Fitting a nanobody to a HicB-like antitoxin

How does a binder grip a surface where prolines and other nonpolar residues lie among acidic side chains? The nonpolar parts call for close packing, while the carboxylates need water or hydrogen-bond partners. That is the problem posed by this site on a HicB-like antitoxin domain-containing protein from Sphingomonadaceae. Every structure and outcome here is computed, and none comes from a binding measurement.

Target sequence: MTHYIGVVHKDADSSYGIAFPDLPGCFSAGESLAELERNAIEALELFLDGEDVEAFPASDMTDIRAGLPEDDQGAMLMAVPFVRSGGRTVRVNFTVDAATLAAIDAAAKRRKLSRSAFLVSAAHNEMSGAH

Starting nanobody: QVQLVESGGGLVQAGGSLRLSCAASGSIDNIFSMGWYRQAPGKQRELVAVIYGSGSTYYADSVEGRSTISSDNAKNTVYLQLSSLKPEDTAVYYCNAVKVMSRGGIEIGSYWGQGTQVTVSS

This is the structural model for those sequences.
Amino acid sequence: MTHYIGVVHKDADSSYGIAFPDLPGCFSAGESLAELERNAIEALELFLDGEDVEAFPASDMTDIRAGLPEDDQGAMLMAVPFVRSGGRTVRVNFTVDAATLAAIDAAAKRRKLSRSAFLVSAAHNEMSGAH
Amino acid sequence: QVQLVESGGGLVQAGGSLRLSCAASGSIDNIFSMGWYRQAPGKQRELVAVIYGSGSTYYADSVEGRSTISSDNAKNTVYLQLSSLKPEDTAVYYCNAVKVMSRGGIEIGSYWGQGTQVTVSS
């Protein structure tokens, strides 16, 4: 299990934000630290989906702290776990009619997601009980 | 903004050595890391080595023991020394810099050079 170190900041409107020096462009937000942590775990999974994880080595907190601007040396750091799904992608098959598949692909395209990313997101939403 | 200029690429015989340089300019305060990546034709860009502001270094397994990353802070330049070169090391080598910025929060900037070709002949 790899942990990426996030740098936490608090917005003026009471929201928390987190950014990852080891993963430029990976960020998340939450209204509490607990929510921030959950959202950050998801953000790591989305950022690293389809990526070569070896291209993104995880720095320790000492290296992260040393790289912060002087005015931000007091920033909270959060170690956020990244778990590869079993350490490999598993190929799955299912059967669906052509019209439904076209609708799935259209919806994925509107969100600028691959078919796989869209289906995984939809499954997560359903499993969380969002009805 | 950070501008990166690579140099030192070229044609070299297998078993030879090469030193790549990356000079950084512009807004170079608070550089978190500088590193080297490479991309061979038809392959994904892969990490080669990183040096952090702390002085810590990281090497990809493919070049560990055959490469050294170092910095000259007076010149804002990072070097990659490659030795025992193999034809498999043939690629375009890119310099990367990561900077932590404060602007209404913490932002992470990532900057890339144009790349320099390294070709290792048999």

Numbering is sequential along each chain and follows no antibody scheme. In the starting model, the binder's CDR1 sets N30 against target P69 and F32 against target P21 and I64. In CDR2, S54 and S56 hydrogen-bond to target D63, and Y58 joins framework L47 on target P57. CDR3 reaches across target V7, A19 to P21, P24, P69 and D72. Each round edits the incumbent, the best design so far.

Round 1. What happens when the binder takes F32A in CDR1 and I108Y in CDR3?

Prediction: The pair is strongly deleterious, and no reliable bound structure emerges. Alanine lacks the ring that rests on target P21 and I64, while tyrosine may crowd the space I108 fills against target A19, F20, P21 and P24. Either edit could be responsible, and neither is kept.

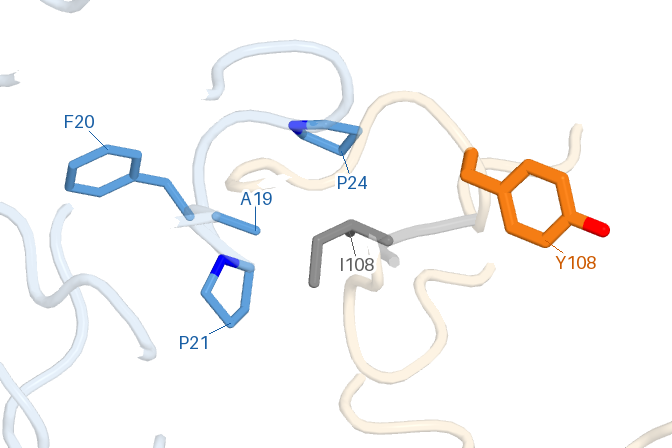
I108Y overlaid on the earlier pose, with the old side chain gray, the new one orange, and target A19, F20, P21 and P24 blue. Dashes in these pictures mark polar contacts in a single prediction; the description keeps to bonds found in a majority of the models.

Round 2. What does V98T in CDR3 do?

Prediction: The edit is neutral. Valine packs against target P24, whereas threonine, similar in shape but more polar, only grazes P21 and P24. Binder I106 gains contact with target A19, which may offset the loss. The incumbent keeps its valine.

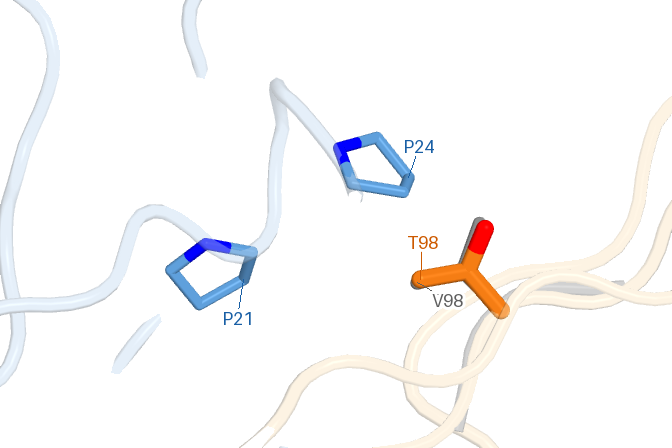
V98T beside target P21 and P24.

Round 3. How does the complex respond to F32W?

Prediction: Computed affinity decreases. The larger ring retains target P21 and I64 and also reaches S59, D63 and G67, while binder Q44 gains a hydrogen bond to the backbone of target G50. However, binder S56 loses its hydrogen bond to target D63. The extra bulk may disturb that polar pairing, and F32 stays.

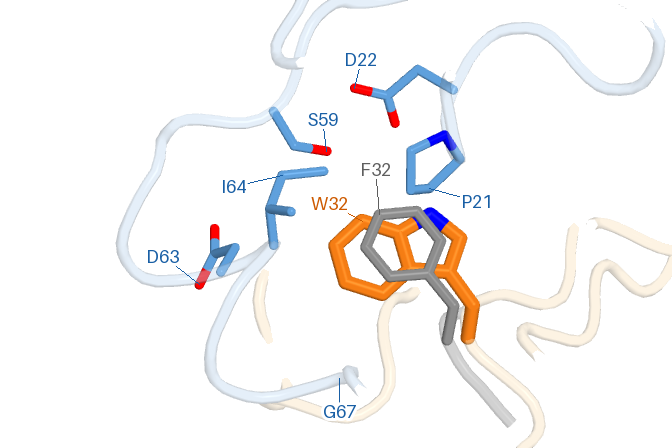
F32W among target P21, S59, D63, I64 and G67.

Round 4. What follows from F32M together with G104R in CDR3?

Prediction: The effect is strongly negative, and the binder cannot be placed with confidence. Methionine replaces the flat ring on target P21 and I64 with a flexible chain. Arginine adds bulk and charge where glycine only brushes target H9 and D11, and it may restrict the loop's shape. Both edits are dropped.

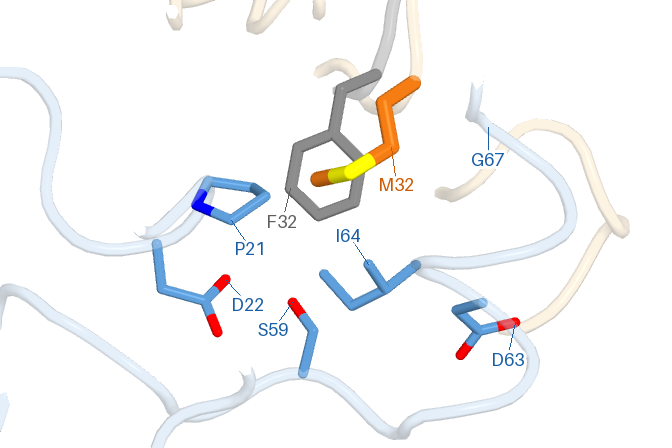
F32M with target P21, D63, I64 and G67.

Round 5. What if F32D is combined with Y58W in CDR2?

Prediction: The edits are expected to destabilize the complex greatly, and no dependable pose remains. Aspartate would put a charge against nonpolar target P21 and I64, near acidic D63. Tryptophan enlarges the ring that meets target P57, though its share of the loss is unknown. The incumbent stands.

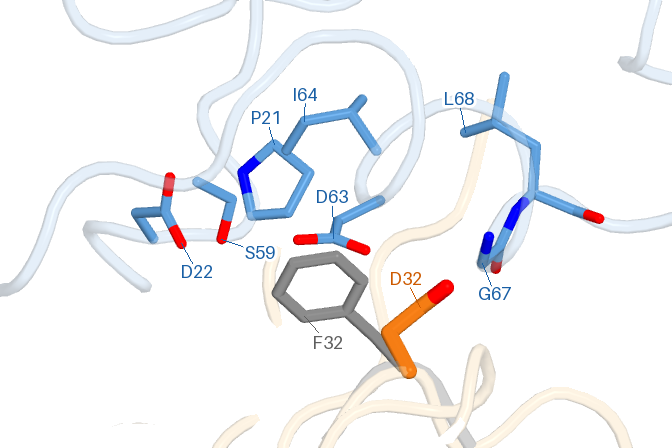
F32D superimposed on the earlier pose, near target P21, D22, D63 and I64.

Round 6. How does F32L fare?

Prediction: It is deleterious. Leucine touches target I64 and G67 but gives up P21. Binder V100 also loses target P21, and binder V98 loses target P24. New hydrogen bonds, from binder Y37 to the target A55 backbone and from binder Y52 to target S59, do not appear to compensate. Nonpolar character alone seems insufficient here, and phenylalanine is retained.

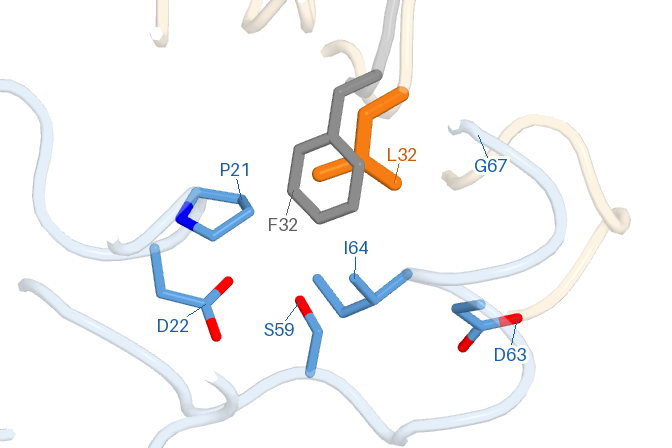
F32L alongside target P21, I64 and G67.

Round 7. What is the effect of G105S and I106K, neighbors in CDR3?

Prediction: Modelled affinity decreases sharply, with no trustworthy bound arrangement. In the incumbent, G105 skims target H9 and I106 lies against target V7 and D72. Lysine could in principle pair with that aspartate, but it may cover the valine poorly, and replacing glycine may alter the turn. The pair is discarded.

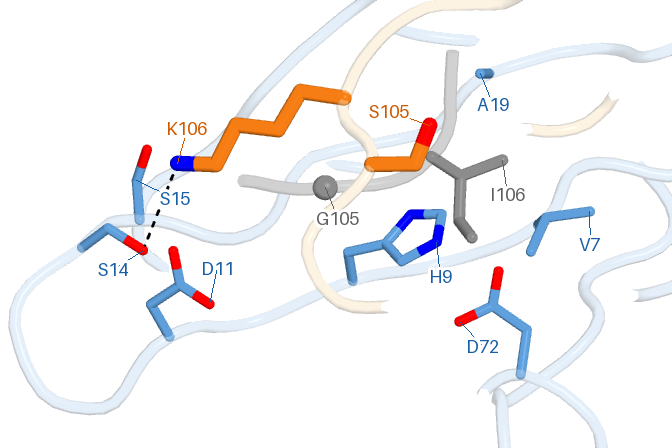
G105S and I106K near target V7, H9 and D72.

Round 8. What does S102K in CDR3 change?

Prediction: Its effect is strongly negative. Serine hydrogen-bonds to target D72, while lysine lies against it and forms a salt bridge. Meanwhile, binder V100 loses contact with target P21. An exposed salt bridge often barely repays the cost of shedding water, and fitting the longer chain may shift the loop. S102 stays.

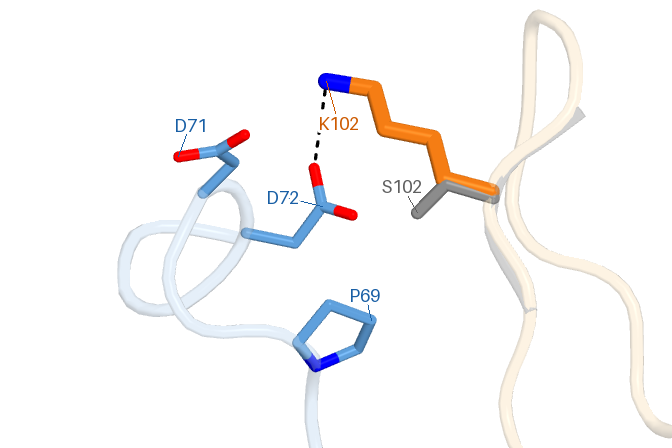
S102K with target P69, D71 and D72.

Round 9. How do S102V and G104A act together?

Prediction: They are highly deleterious. Valine contacts target D72 and hydrogen-bonds to it through the backbone, but has no hydroxyl to offer. Alanine grazes target H9 and no longer D11. Binder I106 trades target D72 for V8, H9 and I18, and binder V100 loses target P69. This suggests a less favorable seating of CDR3, and neither edit is kept.

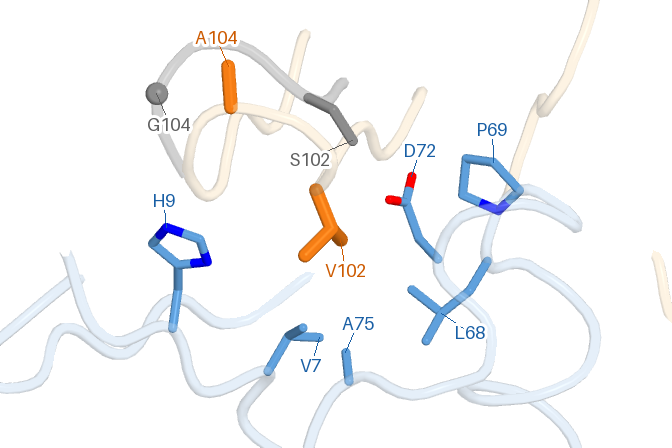
S102V and G104A beside target H9, P69 and D72.

Round 10. What comes of F32P?

Prediction: Expected affinity decreases steeply, and the model finds no convincing pose. Proline removes the aromatic contact with target P21 and I64 and also constrains the CDR1 backbone. Either change could explain the loss. The incumbent is unchanged.

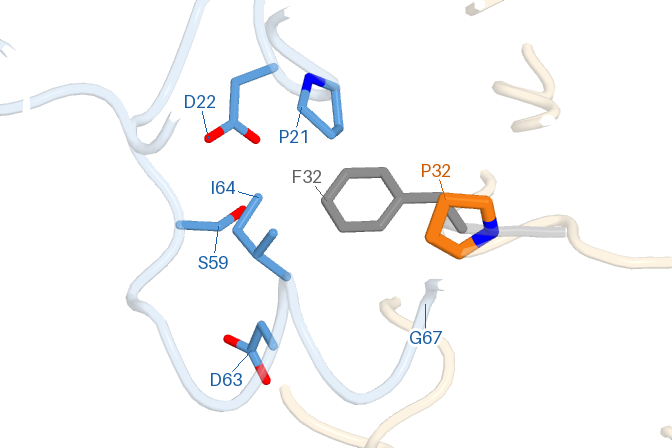
F32P laid over the earlier pose, with target P21, D63 and I64.

Round 11. What does Y58M do in CDR2?

Prediction: The edit greatly destabilizes the modelled complex, leaving the binder's position uncertain. Tyrosine rests on target P57, and aromatic faces generally pair well with proline rings. Flexible methionine probably cannot reproduce that fit, and it is not adopted.

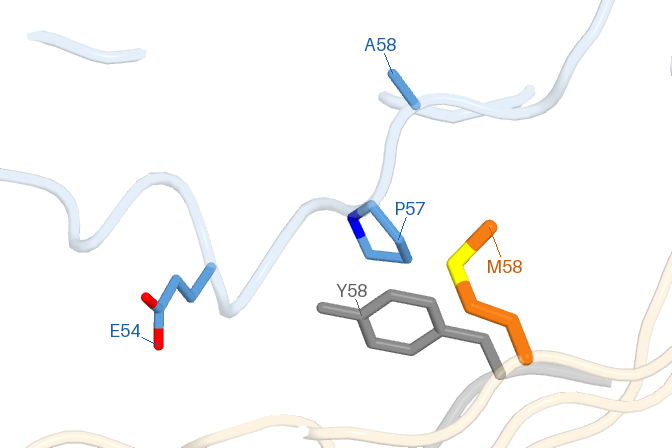
Y58M next to target E54, P57 and A58.

Round 12. What happens with Y52F and Y58I, both in CDR2?

Prediction: The effect is large and negative. Binder Y52 only brushes target D22, P57 and S59, whereas F52 settles against S59. Binder I58 still meets target P57. Binder F32 also reaches target G67, and binder Y37 gains packing and a hydrogen bond at target A55. These contacts do not explain the decline, although losing the ring at position 58 may contribute. Both edits are set aside.

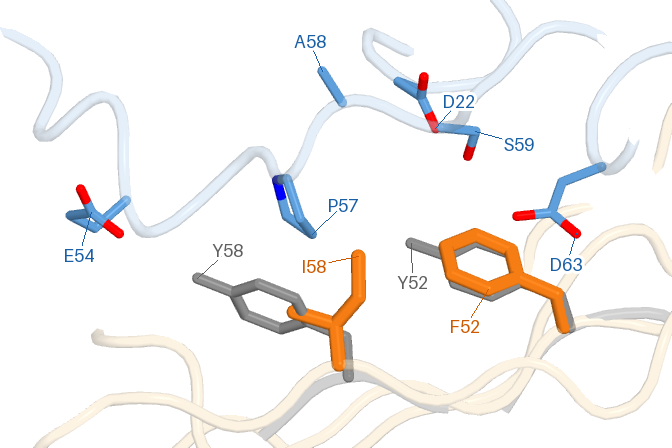
Y52F and Y58I with target D22, P57 and S59.

Round 13. How does F32V fare alongside V100R in CDR3?

Prediction: The combination is severely deleterious and yields no credible pose. Both original residues touch target P21, with binder F32 also on target I64 and binder V100 on target P69. Shrinking one and charging the other plausibly spoils a shared nonpolar patch. The starting design remains the incumbent.

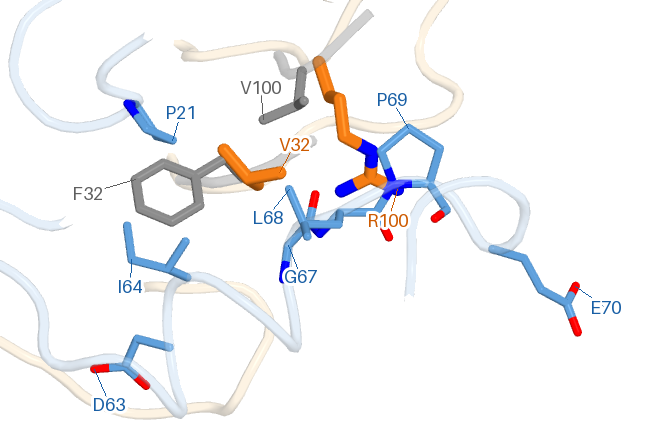
F32V and V100R overlaid on the earlier pose, near target P21, I64 and P69.

Round 14. What results from Y58H with M101E in CDR3?

Prediction: Computed affinity increases, and this variant becomes the incumbent. Histidine, like tyrosine, holds an aromatic ring against target P57. Binder position 101 makes no lasting target contact as either methionine or glutamate, so any influence it has is probably indirect. The contacts leave the gain unexplained, and neither edit can be credited alone.

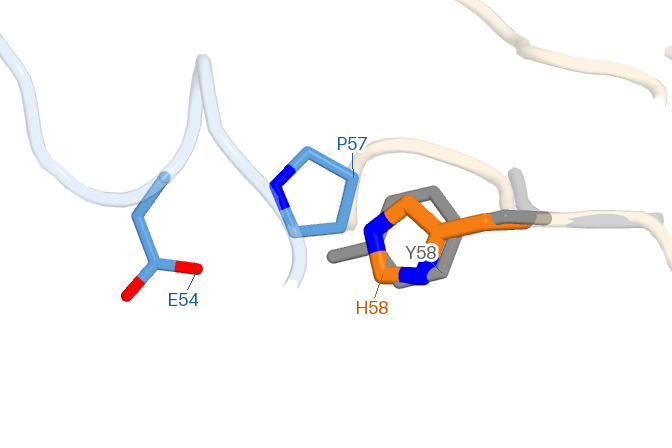
Y58H beside target E54 and P57.

Round 15. What do N30D in CDR1 and V100A in CDR3 do?

Prediction: Their effect is negative. Aspartate keeps asparagine's contact with target P69. Alanine also keeps P69 but falls short of target P21, and binder I108 loses target A19. Binder D61 now lies close to target E54, a like charge. Thinner packing and repulsion may both matter, and the round 14 design stays.

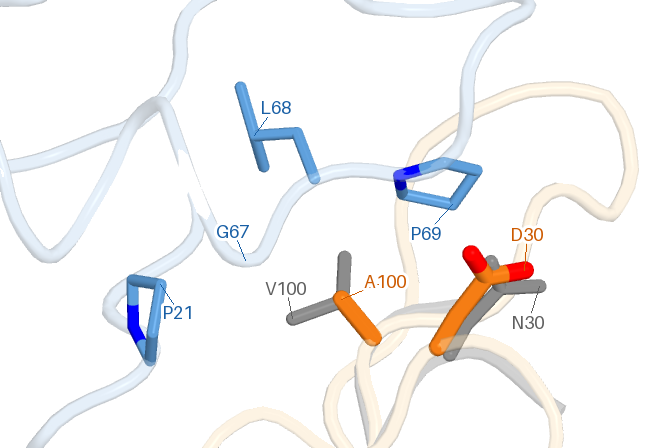
N30D and V100A with target P21, G67, L68 and P69.

Round 16. How does the complex respond to V100I?

Prediction: The edit is expected to stabilize the complex, and it is carried forward. Isoleucine preserves valine's contacts with target P21 and P69 and extends to G67 and L68. Binder F32 gains contact with target D63, while binder N30 lets go of target P69. The added carbon appears to fill spare room while keeping the side chain branched and nonpolar.

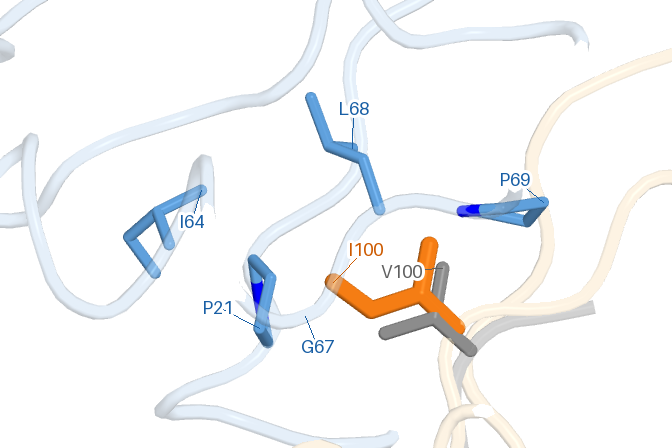
V100I among target P21, I64, G67, L68 and P69.

The best design overall carries Y58H, V100I and M101E. Its interface is confidently modelled, and the combined predicted effect relative to the start is strongly positive.

Final nanobody: QVQLVESGGGLVQAGGSLRLSCAASGSIDNIFSMGWYRQAPGKQRELVAVIYGSGSTHYADSVEGRSTISSDNAKNTVYLQLSSLKPEDTAVYYCNAVKIESRGGIEIGSYWGQGTQVTVSS

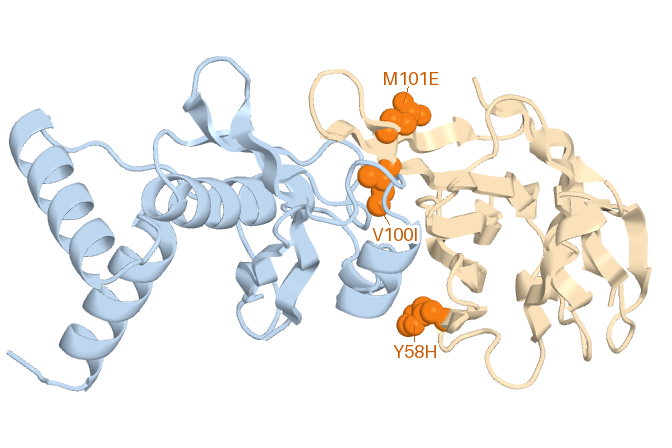
The whole final complex, with the target pale blue, the binder pale orange, and side chains that differ from the start as orange spheres.

What does this target want from a binder? The predictions favor closely fitted rings and branched nonpolar side chains over its prolines. At binder position 32, phenylalanine suits target P21 and I64 better than tryptophan, leucine or proline. At position 100, isoleucine spans target P21 and G67 to P69. At position 58, the favored designs place histidine or tyrosine on target P57. Binder I106 against target V7 and I108 against target A19 to P21 and P24 extend the nonpolar cover, though each is edited only as part of a pair.

For the acidic residues, the favored models use small hydrogen-bond donors: binder S102 for target D72, and the unedited binder S54 and S56 for target D63. The predictions argue against lysine at binder position 102, even with its salt bridge, and against removing the aromatic rings at 32 and 58. Paired edits also suggest caution about putting charges at 32, 100 or 106 and about replacing the glycines at 104 and 105. Added contacts alone are a poor guide, and the modelled interface favors modest changes that preserve its packing on the prolines and its serine hydrogen bonds.